Target, a globin domain-containing protein from Poaceae, the grass family: MAFSEAQEELVLRSWKAMKPDSESIALKFFLRIFEIAPAAKPMFPFLRDAGEDAPLESHPKLKAHAVTVFVMACESATQLRKTGDVKVREATLRRLGATHVRAGVADAHFEVVKTALLDTIEGAVPEMWTPEMKAAWEEAYDQLAAAIKEEMKLAAAA
Starting binder, a minibinder of 63 residues: SMSFSNYFLYYLMKRNIAVKYEEGEKSLKETYEEYAEFYKGFSEEIREILKQVYEDLKEIYGQ

Here is the predicted structure of the unmutated complex.
């Protein structure tokens, strides 16, 4: 499936609307991950610093990680169509990146993140959340996730 | 080796910096420094991931 110019415009428009509140939205994003998949905490080693009984909303590192991931994911989505020459060189980027991949990461991790992301954007900009907006974010995420999975497959094969 | 969360972030930072470099928008150093400043008060883990990205990109692009 292709990420169209119209889809890029929808992603860019919604990101511009969310960006001023990105810290709050990002925290909701991570909290939604743990609502969907309470067993997902092993995917996030930084959560171990405060122990099991600390509230997630006040966890010392959660907000920082959430903001970083959310902003980077949104910016990556707005730049997907700018990857023509980068796609030609992605094989080299993938080989080096693959040296860092930890065994045991599963497709289910990506699906939890996808669901949480879409739910979060819907909550943040409900007035913009049309079927077309949802489809645009789905395609953007699916392309990013597919690229990450390809790097992980190269590490497993090596 | 990186956990899922760290690798997810590593990849996104790497791609974002590489795209801006390949499009001629910014040098690798310029984008690295902007991200380093933005994340200056963030956890050591996030800053170490960013440093790893920058070192990897310098290697890829021969810098």
């Amino acid at each position: 499936m292709a990420f169209s110019e119209a889809q890029e415009e929808l992603v860019l428009r919604s990101w511009k609307a969310m960006k001023p509140d990105s810290e709050s939205i990002a925290l909701k994003f991570f909290l939604r991950i743990f609502e969907i998949a309470p067993a997902a905490k092993p995917m996030f080693p930084f959560l171990r610093d405060a122990g099991e009984d600390a509230p997630l909303e006040s966890h010392p590192k959660l907000k920082a990680h959430a903001v970083t991931v959310f902003v980077m994911a949104c910016e990556s989505a707005t730049q997907l169509r700018k990857t023509g020459d980068v796609k030609v060189r992605e094989a080299t980027l993938r080989r080096l990146g693959a040296t860092h991949v930890r065994a045991g990461v599963a497709d289910a991790h990506f699906e939890v993140v996808k669901t949480a992301l879409l739910d979060t954007i819907e909550g943040a900009v409900p007035e913009m959340w049309t079927p077309e907006m949802k489809a645009a974010w789905e395609e953007a995420y699916d392309q990013l996730a597919a690229a990450i999975k390809e790097e992980m497959k190269l590490a497993a094969a090596a | 080796s990186m956990s899922f969360s760290n690798y997810f972030l590593y990849y996104l930072m790497k791609r974002n910096i590489a795209v801006k470099y390949e499009e001629g928008e910014k040098s690798l150093k310029e984008t690295y420094e902007e991200y380093a400043e933005f994340y200056k008060g963030f956890s050591e883990e996030i800053r170490e991931i960013l440093k790893q990205v920058y070192e990897d990109l310098k290697e890829i692009y021969g810098q």

Everything said here about structure or binding is computed rather than measured, so each outcome is a prediction.

## Mutant 1: positions 3, 11 and 35

Problem: The starting design is the first running best. Ser3 lies in the binder's leading loop, Tyr11 in helix 1 and Tyr35 in helix 2. Is binding lost with Ser3 to Tyr, Tyr11 to Ile and Tyr35 to Gln?

Solution: Yes, predicted binding declines, and the starting design stays the running best. Tyr11 lay against the target's Ala147, Ile148 and Glu151; Ile11 keeps the last two. Tyr3 loses the target's Pro45, and Gln35 loses its Met72. Nearby, the binder's Tyr7 gives up its hydrogen bond to Glu151. Ile is smaller than Tyr, which may explain the reduced cover at position 11, but the three substitutions can't be separated.

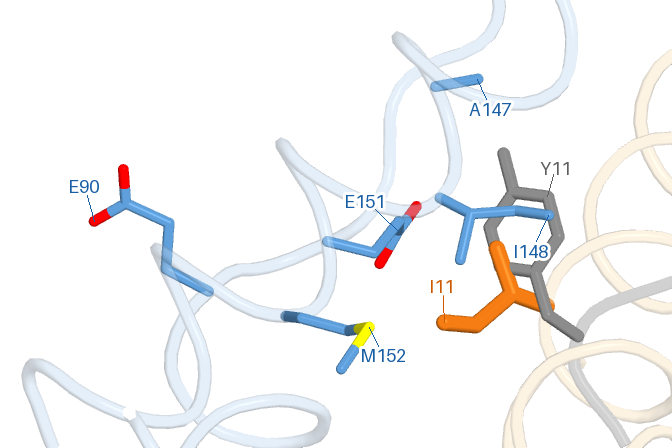
Close-up of Tyr11 to Ile, with the old side chain gray, the new one orange and target residues, including Ala147, Ile148 and Glu151, blue. The close-ups each come from a single predicted structure, whose polar contacts are dashed; a bond that most other predictions lack is treated as absent in the text.

## Mutant 2: positions 15, 45, 46 and 60

Problem: Arg15 is in helix 1; Glu45, Ile46 and Ile60 are in helix 3. Does combining Arg15 to His, Glu45 to Gly, Ile46 to Phe and Ile60 to Val reduce the binder's affinity for the target?

Solution: Yes, predicted affinity falls by a large margin, and nothing is carried forward. His15 leaves the target's Leu80 for Val88. Phe46 still touches His65 and reaches the target's own Phe46, but loses Ala64 and Thr68. Val60 gives up Thr92 and Leu96, perhaps because it is shorter than Ile. Gly45 replaces a residue that made only slight contact. Which change matters most is unresolved.

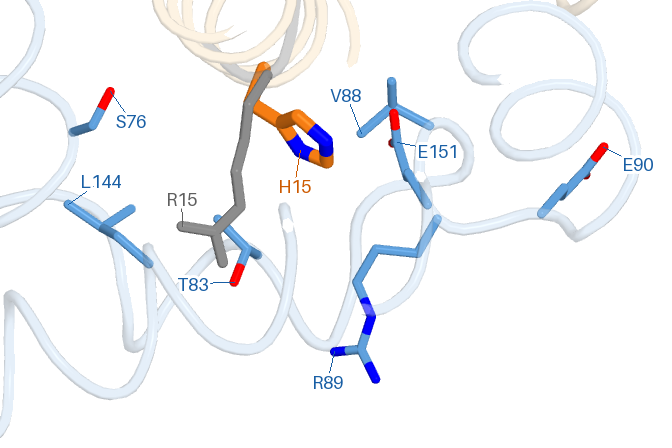
Close-up of Arg15 to His, with target residues including Ser76, Val88 and Leu144.

## Mutant 3: positions 1, 8 and 22

Problem: I'm deciding whether to order the variant with Ser1 to Asp in the leading loop, and Phe8 to Tyr and Glu22 to Gln in helix 1. Does it bind the target better or worse than the running best?

Solution: Worse; predicted binding drops, so the starting design is kept. Phe8 sits among the target's Val69, Phe110, Tyr141 and Ile148, and Tyr8 loses Tyr141. The added hydroxyl may suit these mostly greasy surroundings poorly. Asp1 loses contact with Arg102 despite its opposite charge. Gln22 does gain a hydrogen bond to Asp85, yet the set as a whole loses ground.

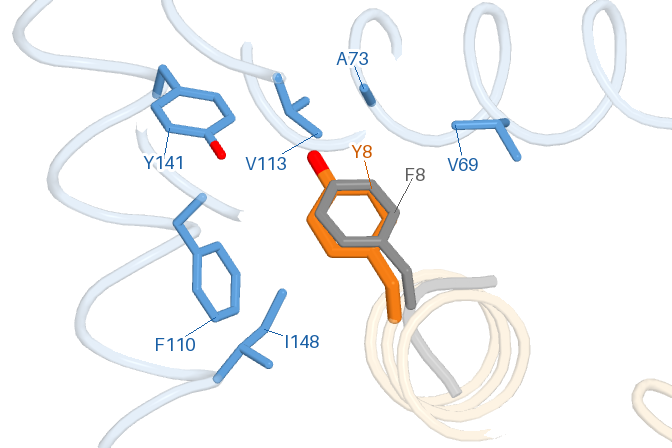
Close-up of Phe8 to Tyr, with target residues including Val69, Phe110, Tyr141 and Ile148.

## Mutant 4: positions 9, 15 and 59

Problem: Leu9 and Arg15 are in helix 1, Glu59 in helix 3. Is the interaction with the target likely to be reinforced by Leu9 to Tyr, Arg15 to Met and Glu59 to Leu?

Solution: No, it is likely badly undermined, and the running best is unchanged. The model no longer places the binder with any certainty, so there are no new contacts to compare. Before the change, Leu9 nestled against the target's Thr68, Val69 and Met72, Arg15 lay on Leu80, and Glu59 only grazed Leu96. Tyr is much bulkier than Leu and may crowd position 9, though the combination leaves this untested.

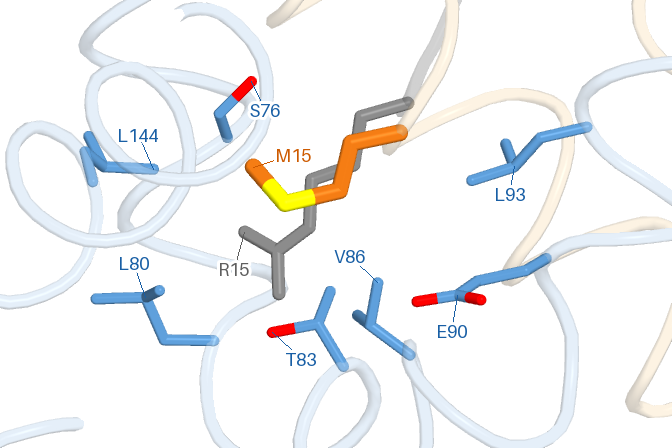
Close-up of Arg15 to Met, with target residues including Ser76, Leu80 and Leu144.

## Mutant 5: positions 7, 14, 15 and 16

Problem: These four residues all belong to helix 1. Do Tyr7 to Val, Lys14 to Tyr, Arg15 to Gly and Asn16 to Ala together make the binder–target association less stable?

Solution: Yes, the association is predicted to become far less stable, and the substitutions are dropped. Again the binder has no reliable modelled position. Tyr7 had touched the target's His100, Val101, Ile148 and Met152 and hydrogen-bonded to Glu151. Lys14 had a salt bridge with Glu151, and Asn16 had hydrogen bonds to Ser76 and the backbone of Met72. Val and Ala can't make such side-chain hydrogen bonds, a likely part of the loss.

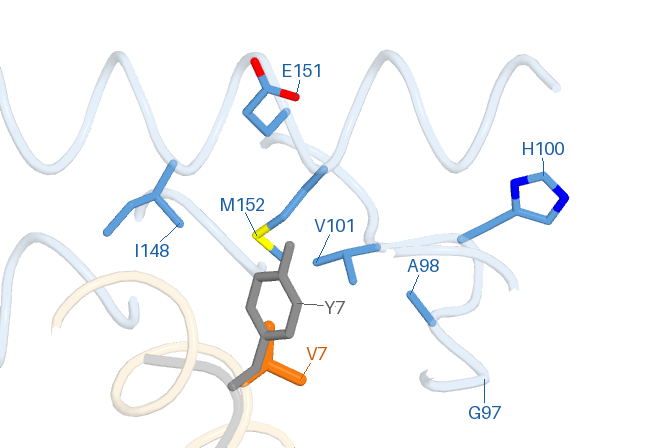
Close-up of Tyr7 to Val, with target residues including His100, Val101, Ile148 and Glu151.

## Mutant 6: positions 4, 9, 45 and 61

Problem: Phe4 and Leu9 are in helix 1, Glu45 and Tyr61 in helix 3. Is binding lost with Phe4 to Lys, Leu9 to Thr, Glu45 to Arg and Tyr61 to Phe?

Solution: Yes, predicted binding declines sharply, and the starting design remains the running best. The modelled placement is too uncertain to read new contacts from. Phe4 had been tucked among the target's Val105, His109, Phe110 and Val113, and Leu9 against Thr68, Val69 and Met72. A charged Lys probably sits badly in the first of these patches. Tyr61 had no steady contact to lose, and Glu45 very little.

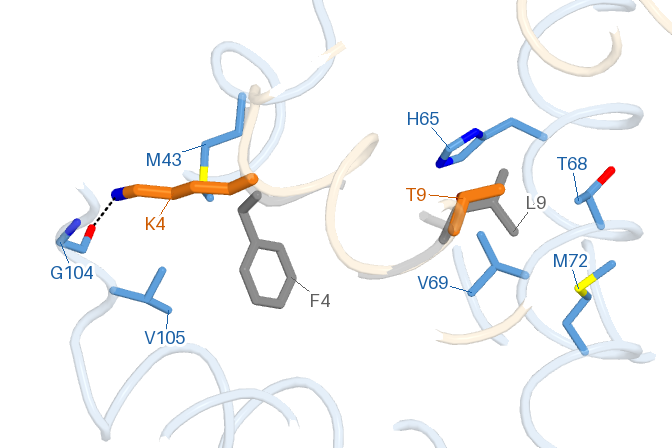
Close-up of Phe4 to Lys and Leu9 to Thr, with target residues including Met43, Thr68, Val69 and Val105.

## Mutant 7: positions 10, 16 and 39

Problem: Tyr10 and Asn16 are in helix 1, Tyr39 in helix 2. Does the set Tyr10 to Phe, Asn16 to Gln and Tyr39 to Phe reduce the binder's affinity for the target?

Solution: Yes, affinity is predicted to decrease, and no substitution is kept. Asn16 held hydrogen bonds to the target's Ser76 and to the backbone of Met72; Gln16 merely rests on Met72. Gln carries the same amide on a longer chain, so length may be what matters here. Phe10 loses His100, and Phe39 keeps Thr68 but not Met72. The shares of the three remain unknown.

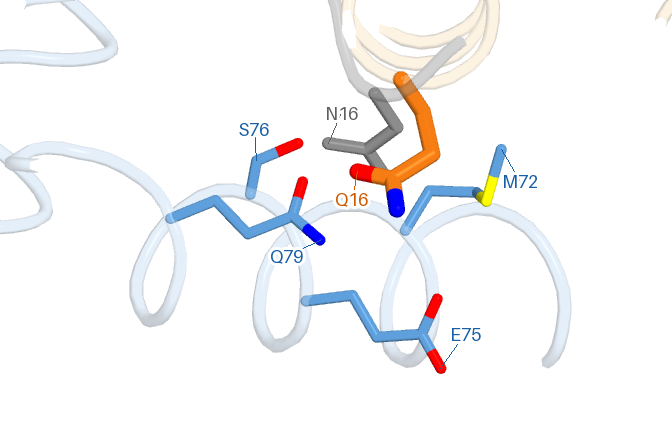
Close-up of Asn16 to Gln, with target residues Met72, Glu75, Ser76 and Gln79.

## Mutant 8: position 60

Problem: I'm deciding whether to order the Ile60 to Leu variant of this binder, a single substitution in helix 3. Does it bind the target better or worse than the running best?

Solution: Neither; predicted binding is about the same, and Ile60 is retained. Leu60 still touches the target's Thr92 and trades Leu96 for Leu93. Ile and Leu are equally greasy and alike in size, which probably explains why one serves as well as the other.

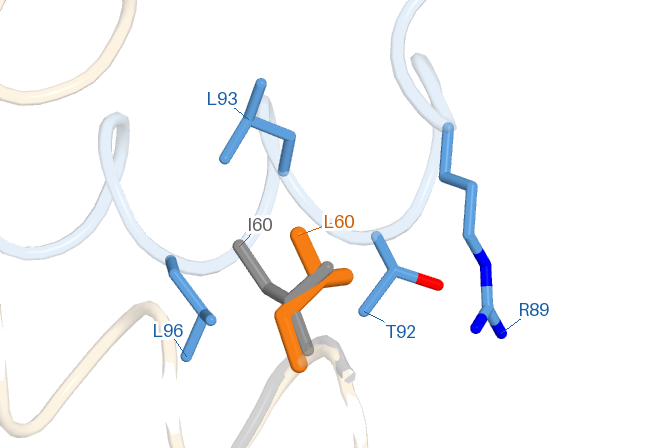
Close-up of Ile60 to Leu, with target residues Arg89, Thr92, Leu93 and Leu96.

## Mutant 9: positions 13, 52 and 56

Problem: Met13 is in helix 1, Gln52 and Asp56 in helix 3. Is the interaction with the target likely to be reinforced by Met13 to Val, Gln52 to Ser and Asp56 to Ser?

Solution: No, it is likely undermined, and the running best stands. Asp56 had a hydrogen bond to the target's His100 and contact with Leu96; Ser56 swaps both for Arg95. Ser52 loses His100 as well. Val13 keeps its contact with Met72. The shorter, uncharged Ser probably can't replace Asp at position 56, but the set doesn't isolate that effect.

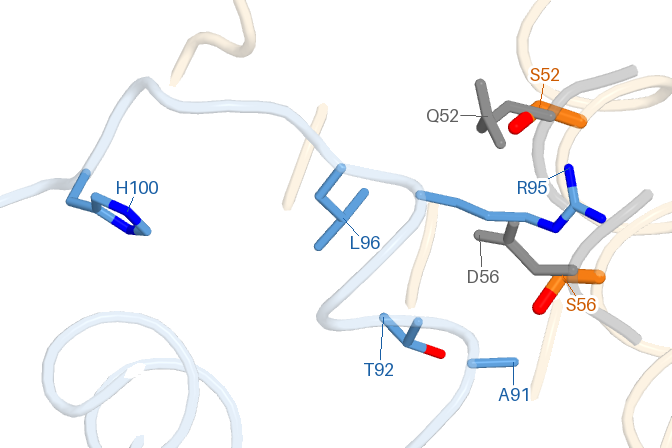
Close-up of Asp56 to Ser and Gln52 to Ser, with target residues including Arg95, Leu96 and His100.

## Mutant 10: position 13

Problem: Met13 faces the target from helix 1. Does Met13 to Asp, on its own, make the binder–target association less stable?

Solution: Yes, the association is predicted to become less stable, so Met13 stays. It had lain on the target's Met72, which Asp13 hardly meets. New hydrogen bonds from the binder's Asn16 and Lys20 to Gln79 don't make up for it. A negative charge beside a greasy Met is a plausible cause, and here no other substitution clouds the picture.

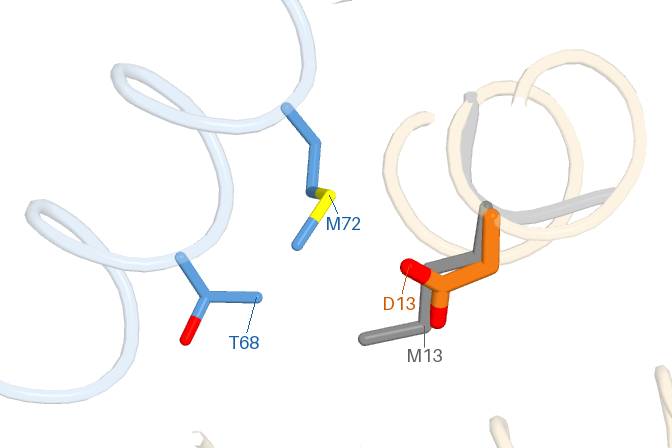
Close-up of Met13 to Asp, with target residues Thr68 and Met72.

## Mutant 11: positions 1, 13, 42 and 43

Problem: Ser1 is in the leading loop, Met13 in helix 1, and Phe42 and Ser43 in the loop between helices 2 and 3. Is binding lost with Ser1 to Pro, Met13 to Phe, Phe42 to Tyr and Ser43 to Asp?

Solution: No, binding is predicted to be gained, and all four substitutions enter the running best. Phe13 holds the target's Met72 and adds Thr68. Asp43 trades contact with Lys61 for a hydrogen bond to His65. On the other side of the ledger, Tyr42 keeps Ala64 but loses Val67, and Pro1 only brushes Arg102. The larger, greasy Phe13 may help, but the gain belongs to the set.

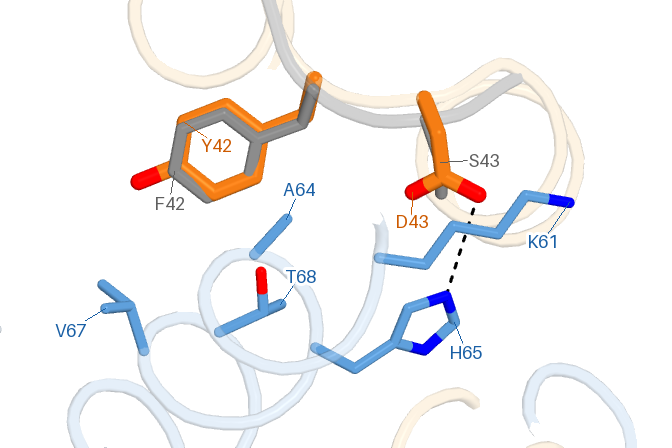
Close-up of Phe42 to Tyr and Ser43 to Asp, with target residues including Lys61, Ala64, His65 and Val67.

## Mutant 12: position 39

Problem: Tyr39 sits in helix 2. Does Tyr39 to Leu reduce the binder's affinity for the target?

Solution: No, affinity is predicted to increase, and Leu39 joins the running best. The contacts at the site don't explain this: Leu39 keeps the target's Thr68 but loses Met72. Next door, the binder's Phe38 picks up Val67 and Val71, while Met2 loses a backbone hydrogen bond with Arg102. Swapping a polar hydroxyl for a purely greasy side chain may help, but that is a guess.

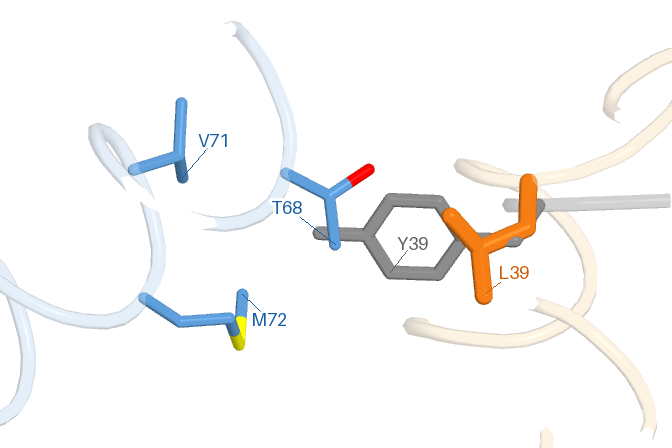
Close-up of Tyr39 to Leu, with target residues Thr68, Val71 and Met72.

## Mutant 13: position 13 again

Problem: I'm deciding whether to order the variant with Phe13 to Asp in helix 1. Does it bind the target better or worse than the running best?

Solution: Worse; predicted binding drops, and Phe13 is kept. Phe13 spans the target's Thr68 and Met72, whereas Asp13 loses the first and scarcely reaches the second. The binder's Tyr42 gains Val67 and a hydrogen bond to the target's Glu23, without rescuing the design. As with Met13 to Asp, a charge facing Met72 is the likely problem.

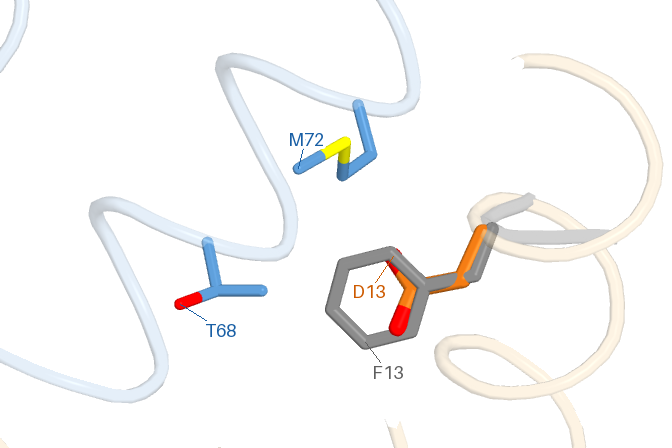
Close-up of Phe13 to Asp, with target residues Thr68 and Met72.

## Mutant 14: positions 4, 9, 39 and 46

Problem: Phe4 and Leu9 are in helix 1, Leu39 in helix 2 and Ile46 in helix 3. Is the interaction with the target likely to be reinforced by Phe4 to Ala, Leu9 to Trp, Leu39 to Thr and Ile46 to Asp?

Solution: No, it is likely undermined, and severely, so the running best is unchanged. Of the four target residues around Phe4, Ala4 touches only Val105. Trp9 keeps Thr68 and Val69 and adds His65. Thr39 barely meets Thr68, and Asp46 gains a hydrogen bond to His65 but loses Ala64. Ala is far smaller than Phe and probably leaves its patch poorly filled, though the blame can't be divided.

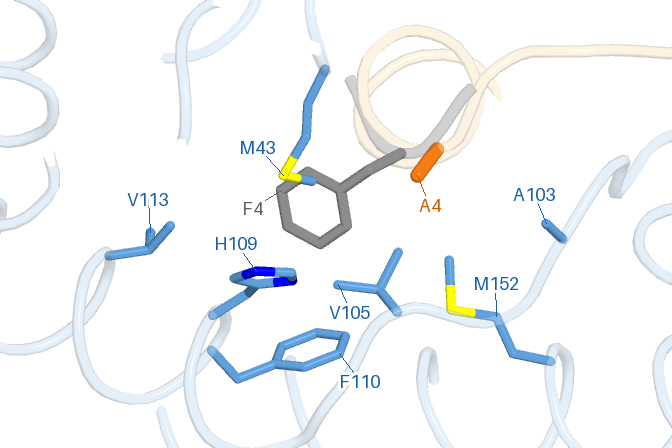
Close-up of Phe4 to Ala, with target residues including Val105, His109, Phe110 and Val113.

## Mutant 15: positions 14, 15 and 20

Problem: All three residues are in helix 1. Do Lys14 to Arg, Arg15 to Met and Lys20 to Arg make the binder–target association less stable?

Solution: No, predicted stability is about the same, and the substitutions aren't adopted. Arg14 keeps the salt bridge with the target's Glu151 and adds one with Asp85, just as Met15 gives up its own with Asp85. Met15 instead lies against Ser76, Gln79, Leu80 and Leu144. Arg20 keeps its salt bridge with Glu75 but not the hydrogen bond to Gln79. Positive charge is preserved at positions 14 and 20, which may be why so little changes.

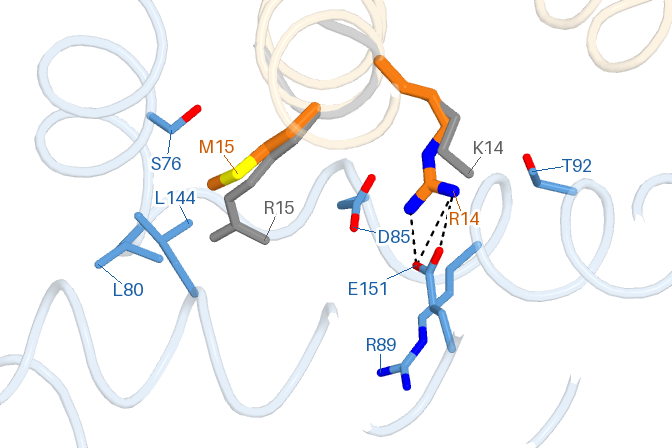
Close-up of Arg15 to Met and Lys14 to Arg, with target residues including Leu80, Asp85, Leu144 and Glu151.

## Mutant 16: positions 26, 42 and 53

Problem: Lys26 is in the loop after helix 1, Tyr42 in the loop before helix 3, and Val53 in helix 3. Is binding lost with Lys26 to Leu, Tyr42 to Phe and Val53 to Ala?

Solution: No, it is predicted to be gained, and all three substitutions are carried forward. Phe42, the starting residue restored, touches the target's Ala64 and Val67, where Tyr42 met only Ala64. Losing the hydroxyl probably suits this greasy spot. Positions 26 and 53 have no steady target contact before or after, so any part they play isn't visible at the interface.

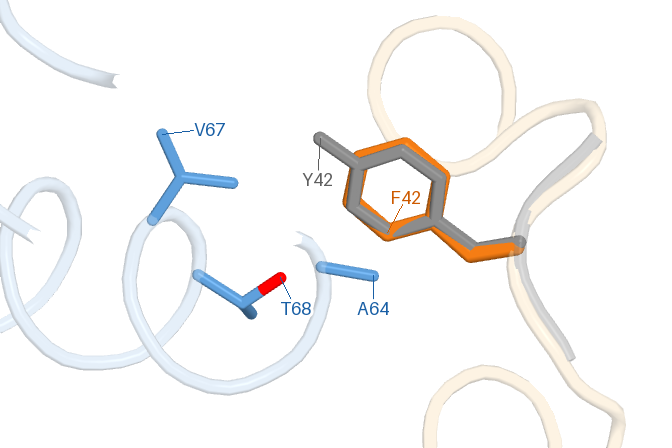
Close-up of Tyr42 to Phe, with target residues Ala64, Val67 and Thr68.

## Mutant 17: positions 1, 9, 11 and 43

Problem: Pro1 is in the leading loop, Leu9 and Tyr11 in helix 1, and Asp43 in the loop before helix 3. Does the set Pro1 to Arg, Leu9 to Ala, Tyr11 to Lys and Asp43 to Glu reduce the binder's affinity for the target?

Solution: Yes, affinity is predicted to fall a long way, and the running best is kept. The whole binder shifts on the target. Ala9 keeps Val69 but loses Thr68, probably because it is so small. Lys11 gains a salt bridge with Glu151 but loses Ala147, and Glu43 loses the hydrogen bond to His65. Arg1 sits loosely near Arg102, a residue of like charge. No single culprit can be named.

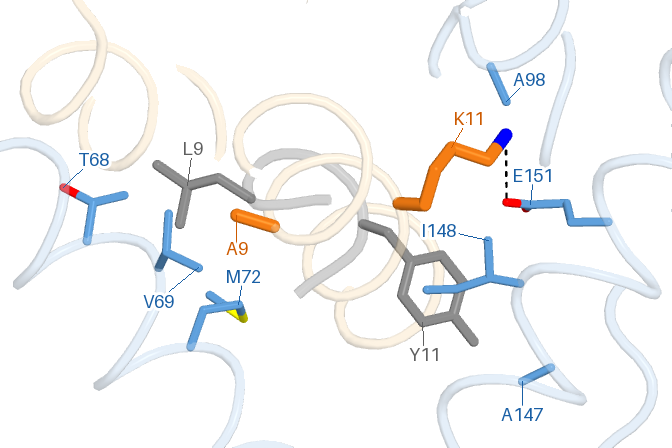
Close-up of Tyr11 to Lys and Leu9 to Ala, with target residues including Thr68, Val69, Ala147 and Glu151.

## Mutant 18: positions 2, 6 and 19

Problem: I'm deciding whether to order the variant with Met2 to Leu in the leading loop, and Asn6 to Met and Val19 to Asn in helix 1. Does it bind the target better or worse than the running best?

Solution: Worse; predicted binding drops heavily, and none of the three is kept. Val19 touched the target's Gln79, Lys82 and Gly84, and Asn19 retains only Gln79. Leu2 loses the backbone hydrogen bond with His100 that Met2 had. Met6 gains contact with His65. Polar Asn may be a poor stand-in for greasy Val, but the contacts alone don't account for so large a fall.

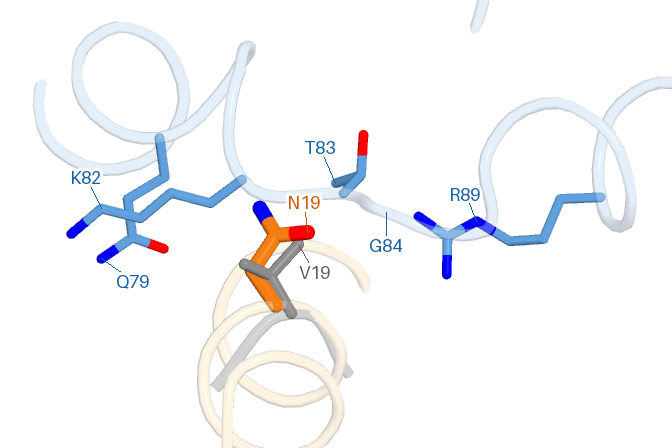
Close-up of Val19 to Asn, with target residues including Gln79, Lys82 and Gly84.

## The final design

Problem: Which design is the overall best, and how does it differ from the start?

Solution: It is the running best left by mutant 16, predicted to bind far better than the starting design. It carries Ser1 to Pro, Met13 to Phe, Lys26 to Leu, Tyr39 to Leu, Ser43 to Asp and Val53 to Ala, with Phe42 back as it began.

Final binder: PMSFSNYFLYYLFKRNIAVKYEEGELSLKETYEEYAEFLKGFDEEIREILKQAYEDLKEIYGQ

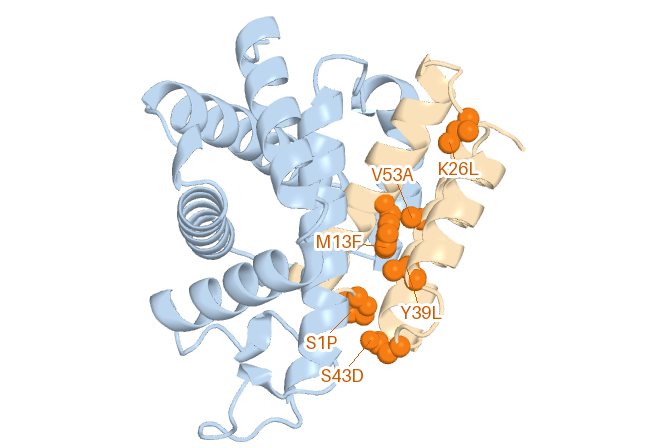
The whole final complex, with the target pale blue, the binder pale orange and the side chains that differ from the start shown as orange spheres.

## What this target wants

Problem: What do the predictions favor in a binder for this target?

Solution: They favor a first helix that carries most of the interface on greasy and aromatic side chains. Phe4 fills the patch around the target's Val105, His109, Phe110 and Val113; the sets with Lys or Ala there fare far worse. Leu9 suits Thr68 and Val69, and every set replacing it, with Tyr, Thr, Trp or Ala, falls steeply. Phe8, Tyr7 and Tyr11 cover the region around Ile148 and Glu151, and sets altering them also lose ground. All these come from combined substitutions, so they are strong hints rather than proof.

Position 13 is clearer: it wants a greasy side chain against Met72, and Asp alone weakens predicted binding from either Met or Phe. Leu39 is favored over Tyr by a single substitution. Phe42 touches more of the target than Tyr does, and Ile60 can be exchanged for Leu.

Polar groups seem useful at a few points: Asn16 for Ser76 and the backbone of Met72, Asp43 for His65, and a positive charge at position 14 for Glu151. What to avoid is charge facing Met72 and, more tentatively, small or polar replacements in the greasy patches of helix 1.